User: The target is the bacterial UPF0235 protein D0433_08540.

Target sequence: MSGKYIAVYVHPRARQRRIALRGENRYEVWVPEAPADGAANKAVQRLLAEALTVAPSRLALIRGHTSRKKVFQLMSA

Starting nanobody: QVQLVETGGGLVQPGGSLRLSCTASGFTFSLRAMTWYRQAPGKQRELVAVISSSGSIKNYTDSVRGRFTISRDNTKNMVYLQMNSLKPEDTAVYYCNVYDSDSWGQGTQVTVSS

Here is the predicted structure of the unmutated complex.
Amino acid sequence: MSGKYIAVYVHPRARQRRIALRGENRYEVWVPEAPADGAANKAVQRLLAEALTVAPSRLALIRGHTSRKKVFQLMSA
Amino acid sequence: QVQLVETGGGLVQPGGSLRLSCTASGFTFSLRAMTWYRQAPGKQRELVAVISSSGSIKNYTDSVRGRFTISRDNTKNMVYLQMNSLKPEDTAVYYCNVYDSDSWGQGTQVTVSS
């Protein structure tokens, strides 16, 4: 399989930026950004990229653009 | 090519502690996130912990949070897993790896039994 899917449950408007591992390729993420206009989505992407030490461009949001339940695909380098 | 050598496993009693070590080579270690996985007999390999390249972000699966600590030494190309309060359910072969890699070492056996 040439791609890896990462499920994320998101808490927008959080007081602190936080990431927690919940299972194989499953994370829970807290970001202060509001859920509107993709701000939370970009913040989640950056935090996940930092935690996994991958370039943010390798993480494509493929599901849940307007949902707290999101799926990112980890693209090949 | 990525090479991973796990050491430090052994037989311990419930409640005991072990420190696993992993020596890594064949890639730029300081630029990659590292992981620990484990595989119990008859089960699929499962992720245990992840550490970012700098060591600043550490994450654990729920079953080990509060008991296991992942750490790294980028000057020695080593990653560690400190395992405290060990339970029989922790019995498995433990593997380190580079995040998002299919290269595996032989692993190190951890057996928790009275």

All structures and outcomes here are computational predictions for the interface, not measurements.

The first round is S53Q in the binder's CDR2, numbering sequentially along each chain. S53 rests against target T53 and shares a backbone hydrogen bond with it. What happens?

Model: The substitution is computed to be unfavorable, so the starting design remains the baseline. The variant cannot be placed reliably on the target. Glutamine may be too long for such a close approach to the target's loop.

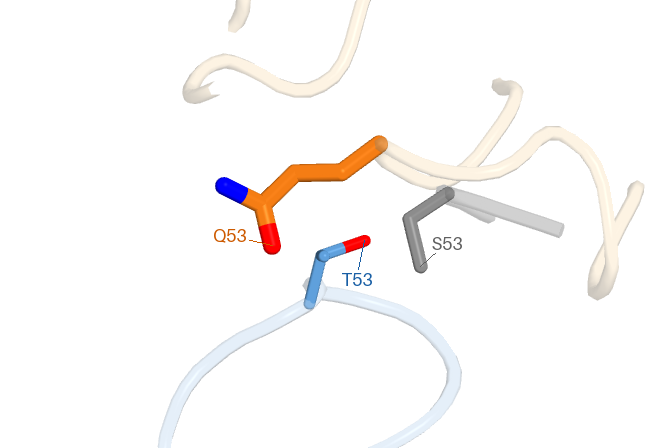
S53Q beside target T53, with the old side chain in gray, the new one in orange and target residues in blue. In every panel, a dashed line is a polar contact in that particular model; the description keeps to bonds found in a majority of the models.

User: What about N59T in CDR2, where the asparagine lies against target I19?

Model: This is computed to be strongly favorable and becomes the baseline. T59 keeps the I19 contact, while in the binder's framework Y37 now meets target E24 and L47 loses its backbone hydrogen bond to that residue. Threonine's branched shape and methyl group may suit the nonpolar I19 better than an amide does.

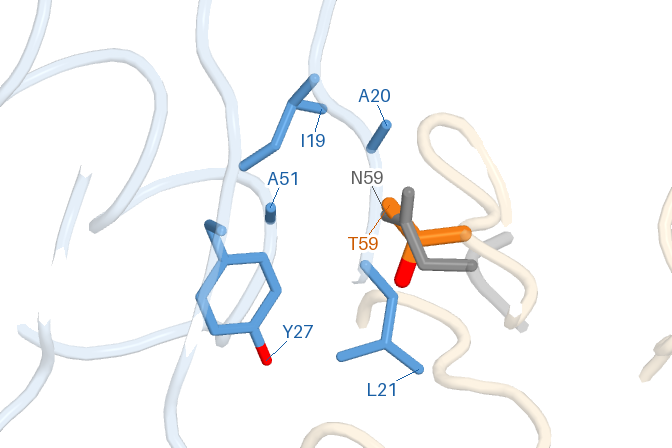
N59T with target I19, A20, L21, Y27 and A51.

User: D102 in CDR3 has no consistent contact with the target. How does D102E fare?

Model: It is computed to be unfavorable, and D102 stays. The glutamate finds no lasting partner either, so the contacts do not explain the result.

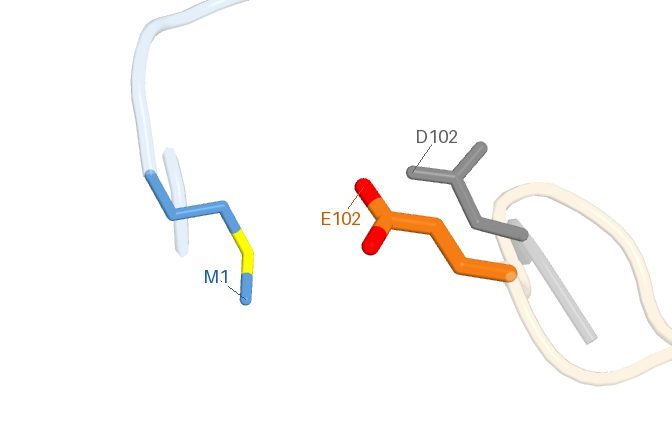
D102E with target M1.

User: S56 in CDR2 only grazes E50, on a target helix. What does S56R do?

Model: Arginine here is computed to be favorable and joins N59T in the baseline. R56 forms a salt bridge with target E50. Its length and positive charge probably let it engage a carboxylate that serine could hardly reach.

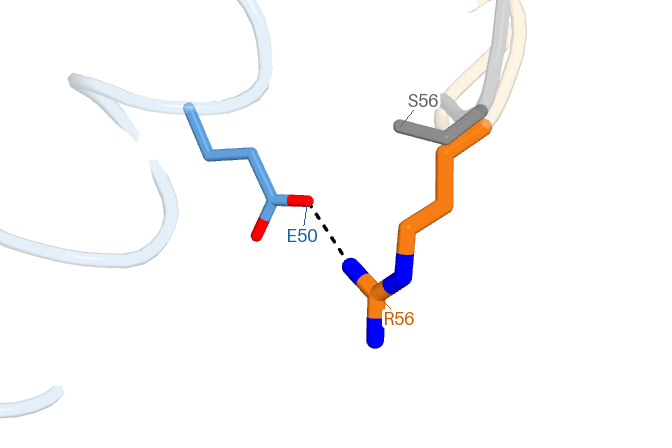
S56R with target E50.

User: In this baseline, D100 in CDR3 forms a salt bridge with target K4. And with D100L?

Model: The change is computed to be about neutral, so the baseline keeps D100. Leucine gives up the salt bridge and leans against target K4 and L74. The nonpolar contact may roughly repay the lost charge pairing.

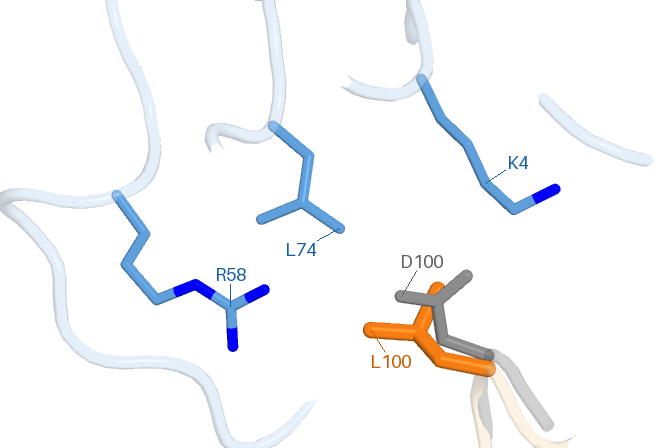
D100L with target K4, R58 and L74.

User: The next round is S52N in CDR2, where the serine sits against target A51. What is the result?

Model: S52N is computed to be favorable and is carried forward with N59T and S56R. The asparagine retains the A51 contact and adds a hydrogen bond to the backbone of target E50. Its amide likely reaches a backbone carbonyl that is too distant for the serine hydroxyl.

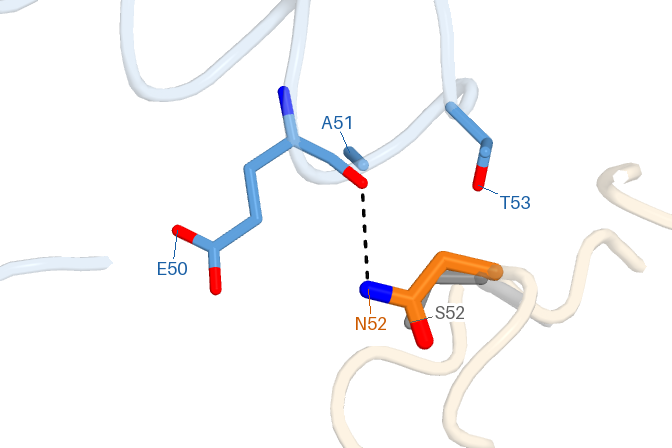
S52N with target E50, A51 and T53.

User: Y99 in CDR3 lies across target L52, V54 and L74. How does Y99V compare?

Model: It is computed to be strongly unfavorable, and Y99 is kept. Valine only brushes L52 and loses the other contacts. Although hydrophobic, it seems too short to span the patch that the ring covers.

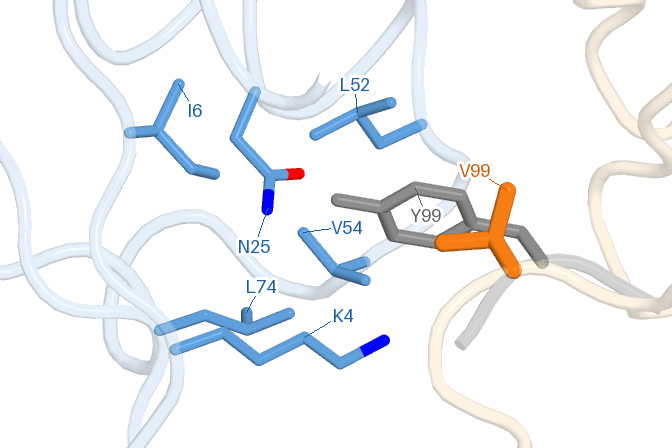
Y99V with target K4, I6, N25, L52, V54 and L74.

User: In CDR1, A33 touches target L52. What comes of A33S?

Model: The serine is computed to be unfavorable, so A33 stays. S33 still touches L52 and makes hydrogen bonds to the backbone of target A51, L52 and T53, as well as to the T53 side chain. Meanwhile, binder Y99 loses contact with target V54. That loss, or the cost of taking a hydroxyl out of water, may outweigh the new bonds.

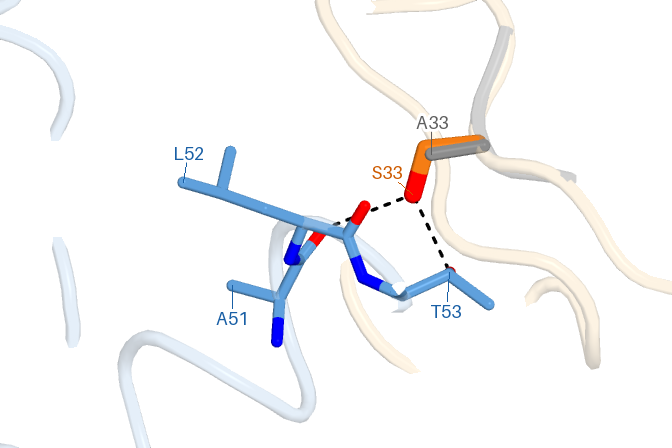
A33S with target A51, L52 and T53.

User: I57 in CDR2 rests on target E50 and A51. What about I57Y?

Model: That substitution is computed to be highly unfavorable and is dropped. Tyrosine keeps those contacts and also reaches target I19 and L47, so the contacts alone do not explain the outcome. The larger, rigid ring may fit the space less comfortably than isoleucine.

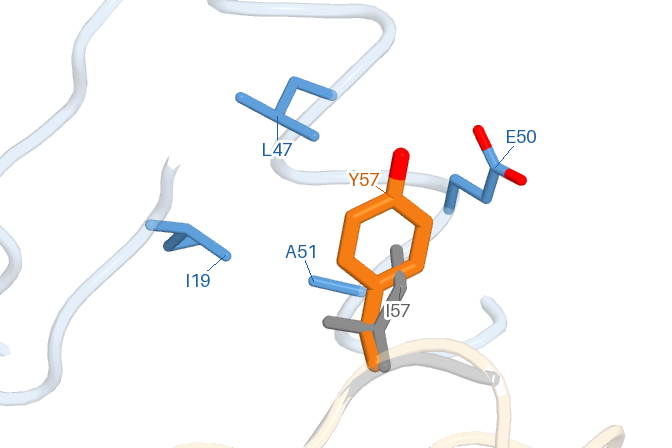
I57Y with target I19, L47, E50 and A51.

User: Y99N puts a small amide in place of the ring that meets target L52, V54 and L74. How does it do?

Model: It is computed to be unfavorable by a wide margin, leaving the baseline unchanged. No dependable binding arrangement emerges. Asparagine is both shorter and more polar than tyrosine, so it is probably a poor partner for these nonpolar residues.

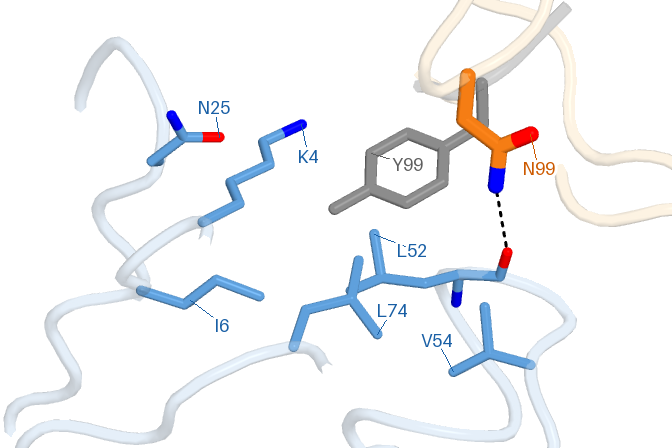
Y99N with target K4, I6, N25, L52, V54 and L74.

User: R32 in CDR1 makes only glancing contact with target T53. What does R32Y give?

Model: This round is computed to be strongly unfavorable, and R32 remains. The variant's position on the target is uncertain, and the arginine's faint contact does not account for so large an effect. Its charge or its influence on the CDR1 loop could matter.

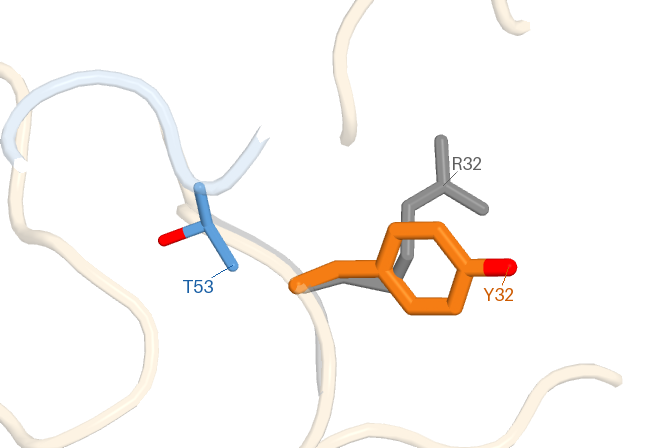
R32Y near target T53, with the variant laid onto the baseline's pose.

User: What if Y99R replaces the tyrosine lying on target L52, V54 and L74?

Model: Arginine, too, is computed to be highly unfavorable, so Y99 stays. The prediction does not settle on a trustworthy complex. Since arginine has plenty of reach, the valine, asparagine and arginine results together suggest that the site needs a broad, largely nonpolar surface such as an aromatic ring.

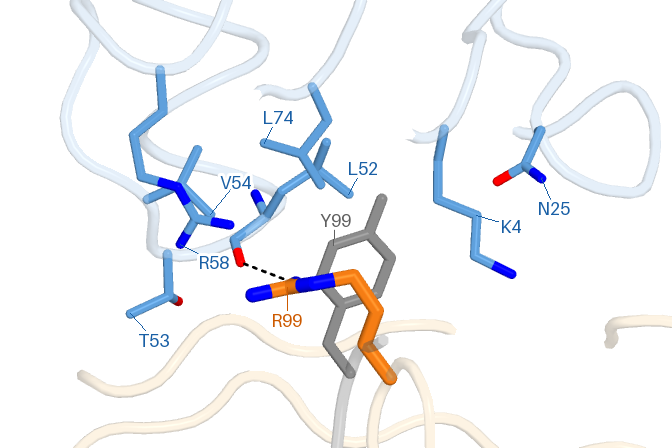
Y99R with target K4, N25, L52, T53, V54, R58 and L74.

User: Binder T59 sits against target I19, and T59S removes its methyl group. What follows?

Model: The removal is computed to be strongly unfavorable, and T59 is retained. The binder adopts a different pose, in which S59 leaves I19 and just skims target L21. The methyl group may help hold this part of CDR2 against the target's strand.

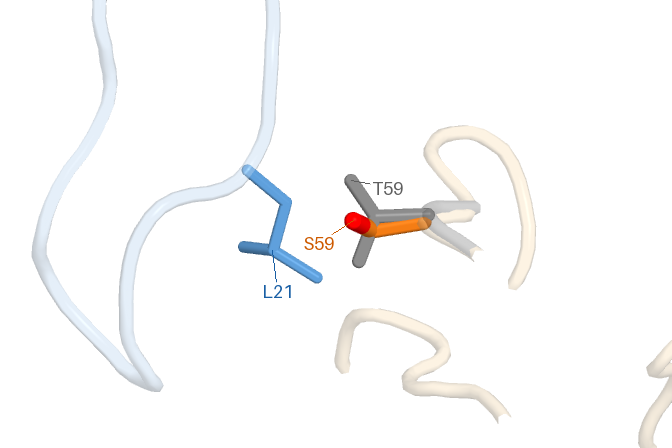
T59S near target L21, with the baseline binder laid onto the new pose.

User: V50 in CDR2 lightly contacts target Y27, A51 and L52. How does V50S turn out?

Model: It is computed to be very unfavorable, so the baseline keeps V50. Serine makes no persistent contact with the target. Valine may fill a nonpolar space between the proteins or support neighboring binder side chains, despite its light touch.

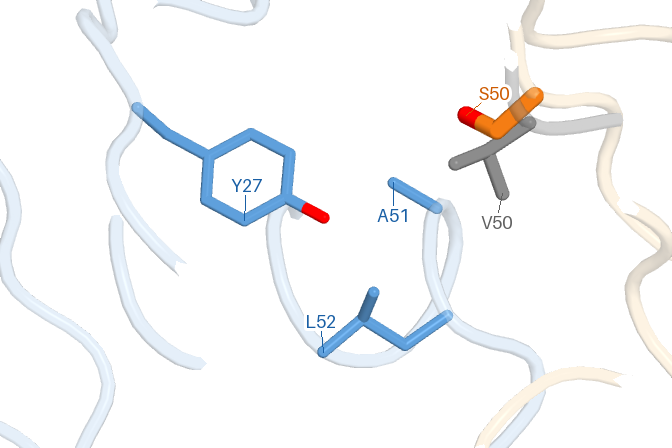
V50S with target Y27, A51 and L52.

User: Returning to binder I57, which lies against target E50 and A51, what does I57N do?

Model: The effect is computed to be strongly unfavorable, and I57 stays. N57 touches only A51, and binder R56 loses its salt bridge with target E50. Isoleucine may help position that charge pair. Taken with the tyrosine result, this suggests a preference for a medium-sized aliphatic side chain.

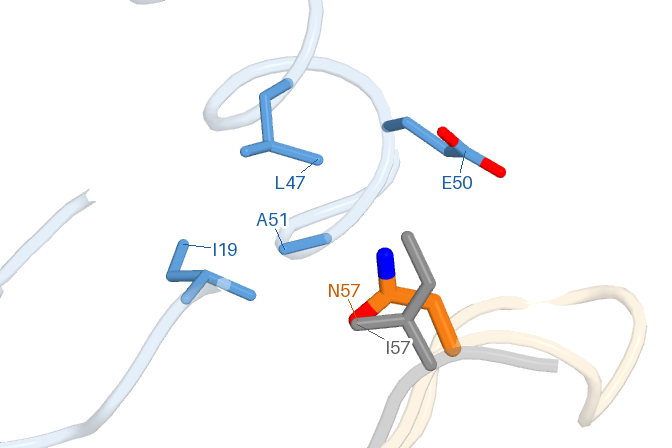
I57N with target I19, L47, E50 and A51.

User: Binder N52 hydrogen-bonds to the backbone of target E50 and touches A51. What about N52Q?

Model: Glutamine is computed to be highly unfavorable and is not adopted. Its contacts cannot be read, because the modelled placement is unreliable. It offers the same amide on a longer arm, which may overshoot the backbone or crowd a space that accepts serine and asparagine.

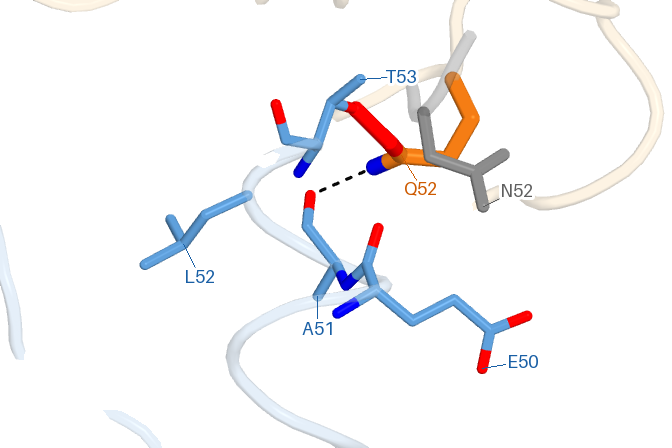
N52Q with target E50, A51, L52 and T53.

User: T59N restores the starting residue where the threonine contacts target I19. How does it fare in the present baseline?

Model: The reversal is computed to be strongly unfavorable, so T59 stays. N59 now lies against target L21 and hydrogen-bonds to its backbone, but no longer meets I19. Threonine thus beats asparagine both with and without binder N52 and R56, plausibly because its methyl-bearing branch fits I19 better.

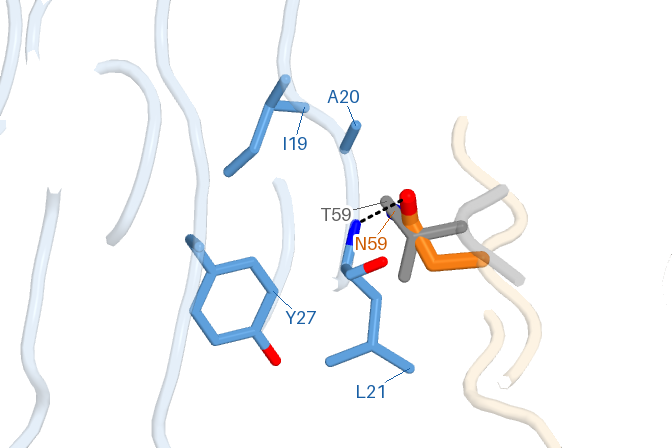
T59N with target I19, A20, L21 and Y27.

User: Which design is best overall?

Model: The one combining S52N, S56R and N59T, all in CDR2. Relative to the start it is computed to be strongly favorable, and its interface is predicted with confidence.

Its sequence is: QVQLVETGGGLVQPGGSLRLSCTASGFTFSLRAMTWYRQAPGKQRELVAVINSSGRIKTYTDSVRGRFTISRDNTKNMVYLQMNSLKPEDTAVYYCNVYDSDSWGQGTQVTVSS

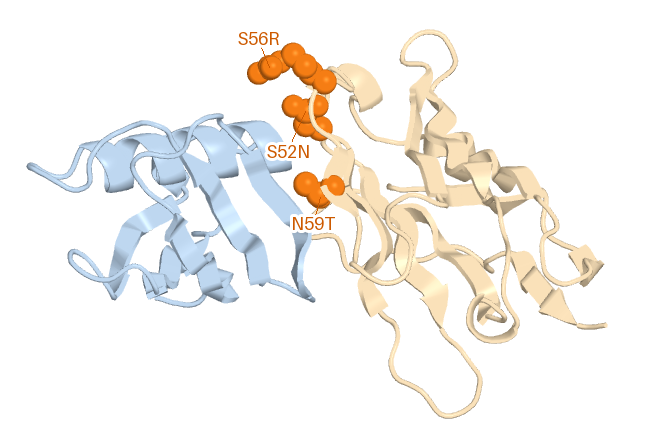
The whole final complex, with the target in pale blue, the binder in pale orange and the side chains changed by S52N, S56R and N59T as orange spheres.

User: What does this target want from a binder?

Model: The predictions favor a CDR2 closely fitted to the target helix around E50 and A51. Binder N52 supplies an amide of suitable length for the E50 backbone, R56 a positive charge for its carboxylate, and I57 an aliphatic surface against E50 and A51. Nearby, the small binder S53 suits target T53, and binder T59 is preferred over serine or asparagine against target I19.

They also favor an aromatic Y99 over the target's hydrophobic L52, V54 and L74, with the small nonpolar binder residues A33 and V50 near L52. Around these, binder D62 pairs with target R22, and D100 with target K4 and R58, although leucine serves about equally at position 100. In the framework, binder Y37 hydrogen-bonds to target E24 and binder L47 touches target L21, but no substitution tests their importance.

The predictions disfavor glutamine at binder positions 52 and 53, tyrosine at 32 and 57, glutamate at 102, and the polar replacements tried at 33, 50, 57 and 99. Extra contacts or hydrogen bonds do not by themselves improve predicted binding, which appears to depend on side chains whose size and polarity match their place on the target.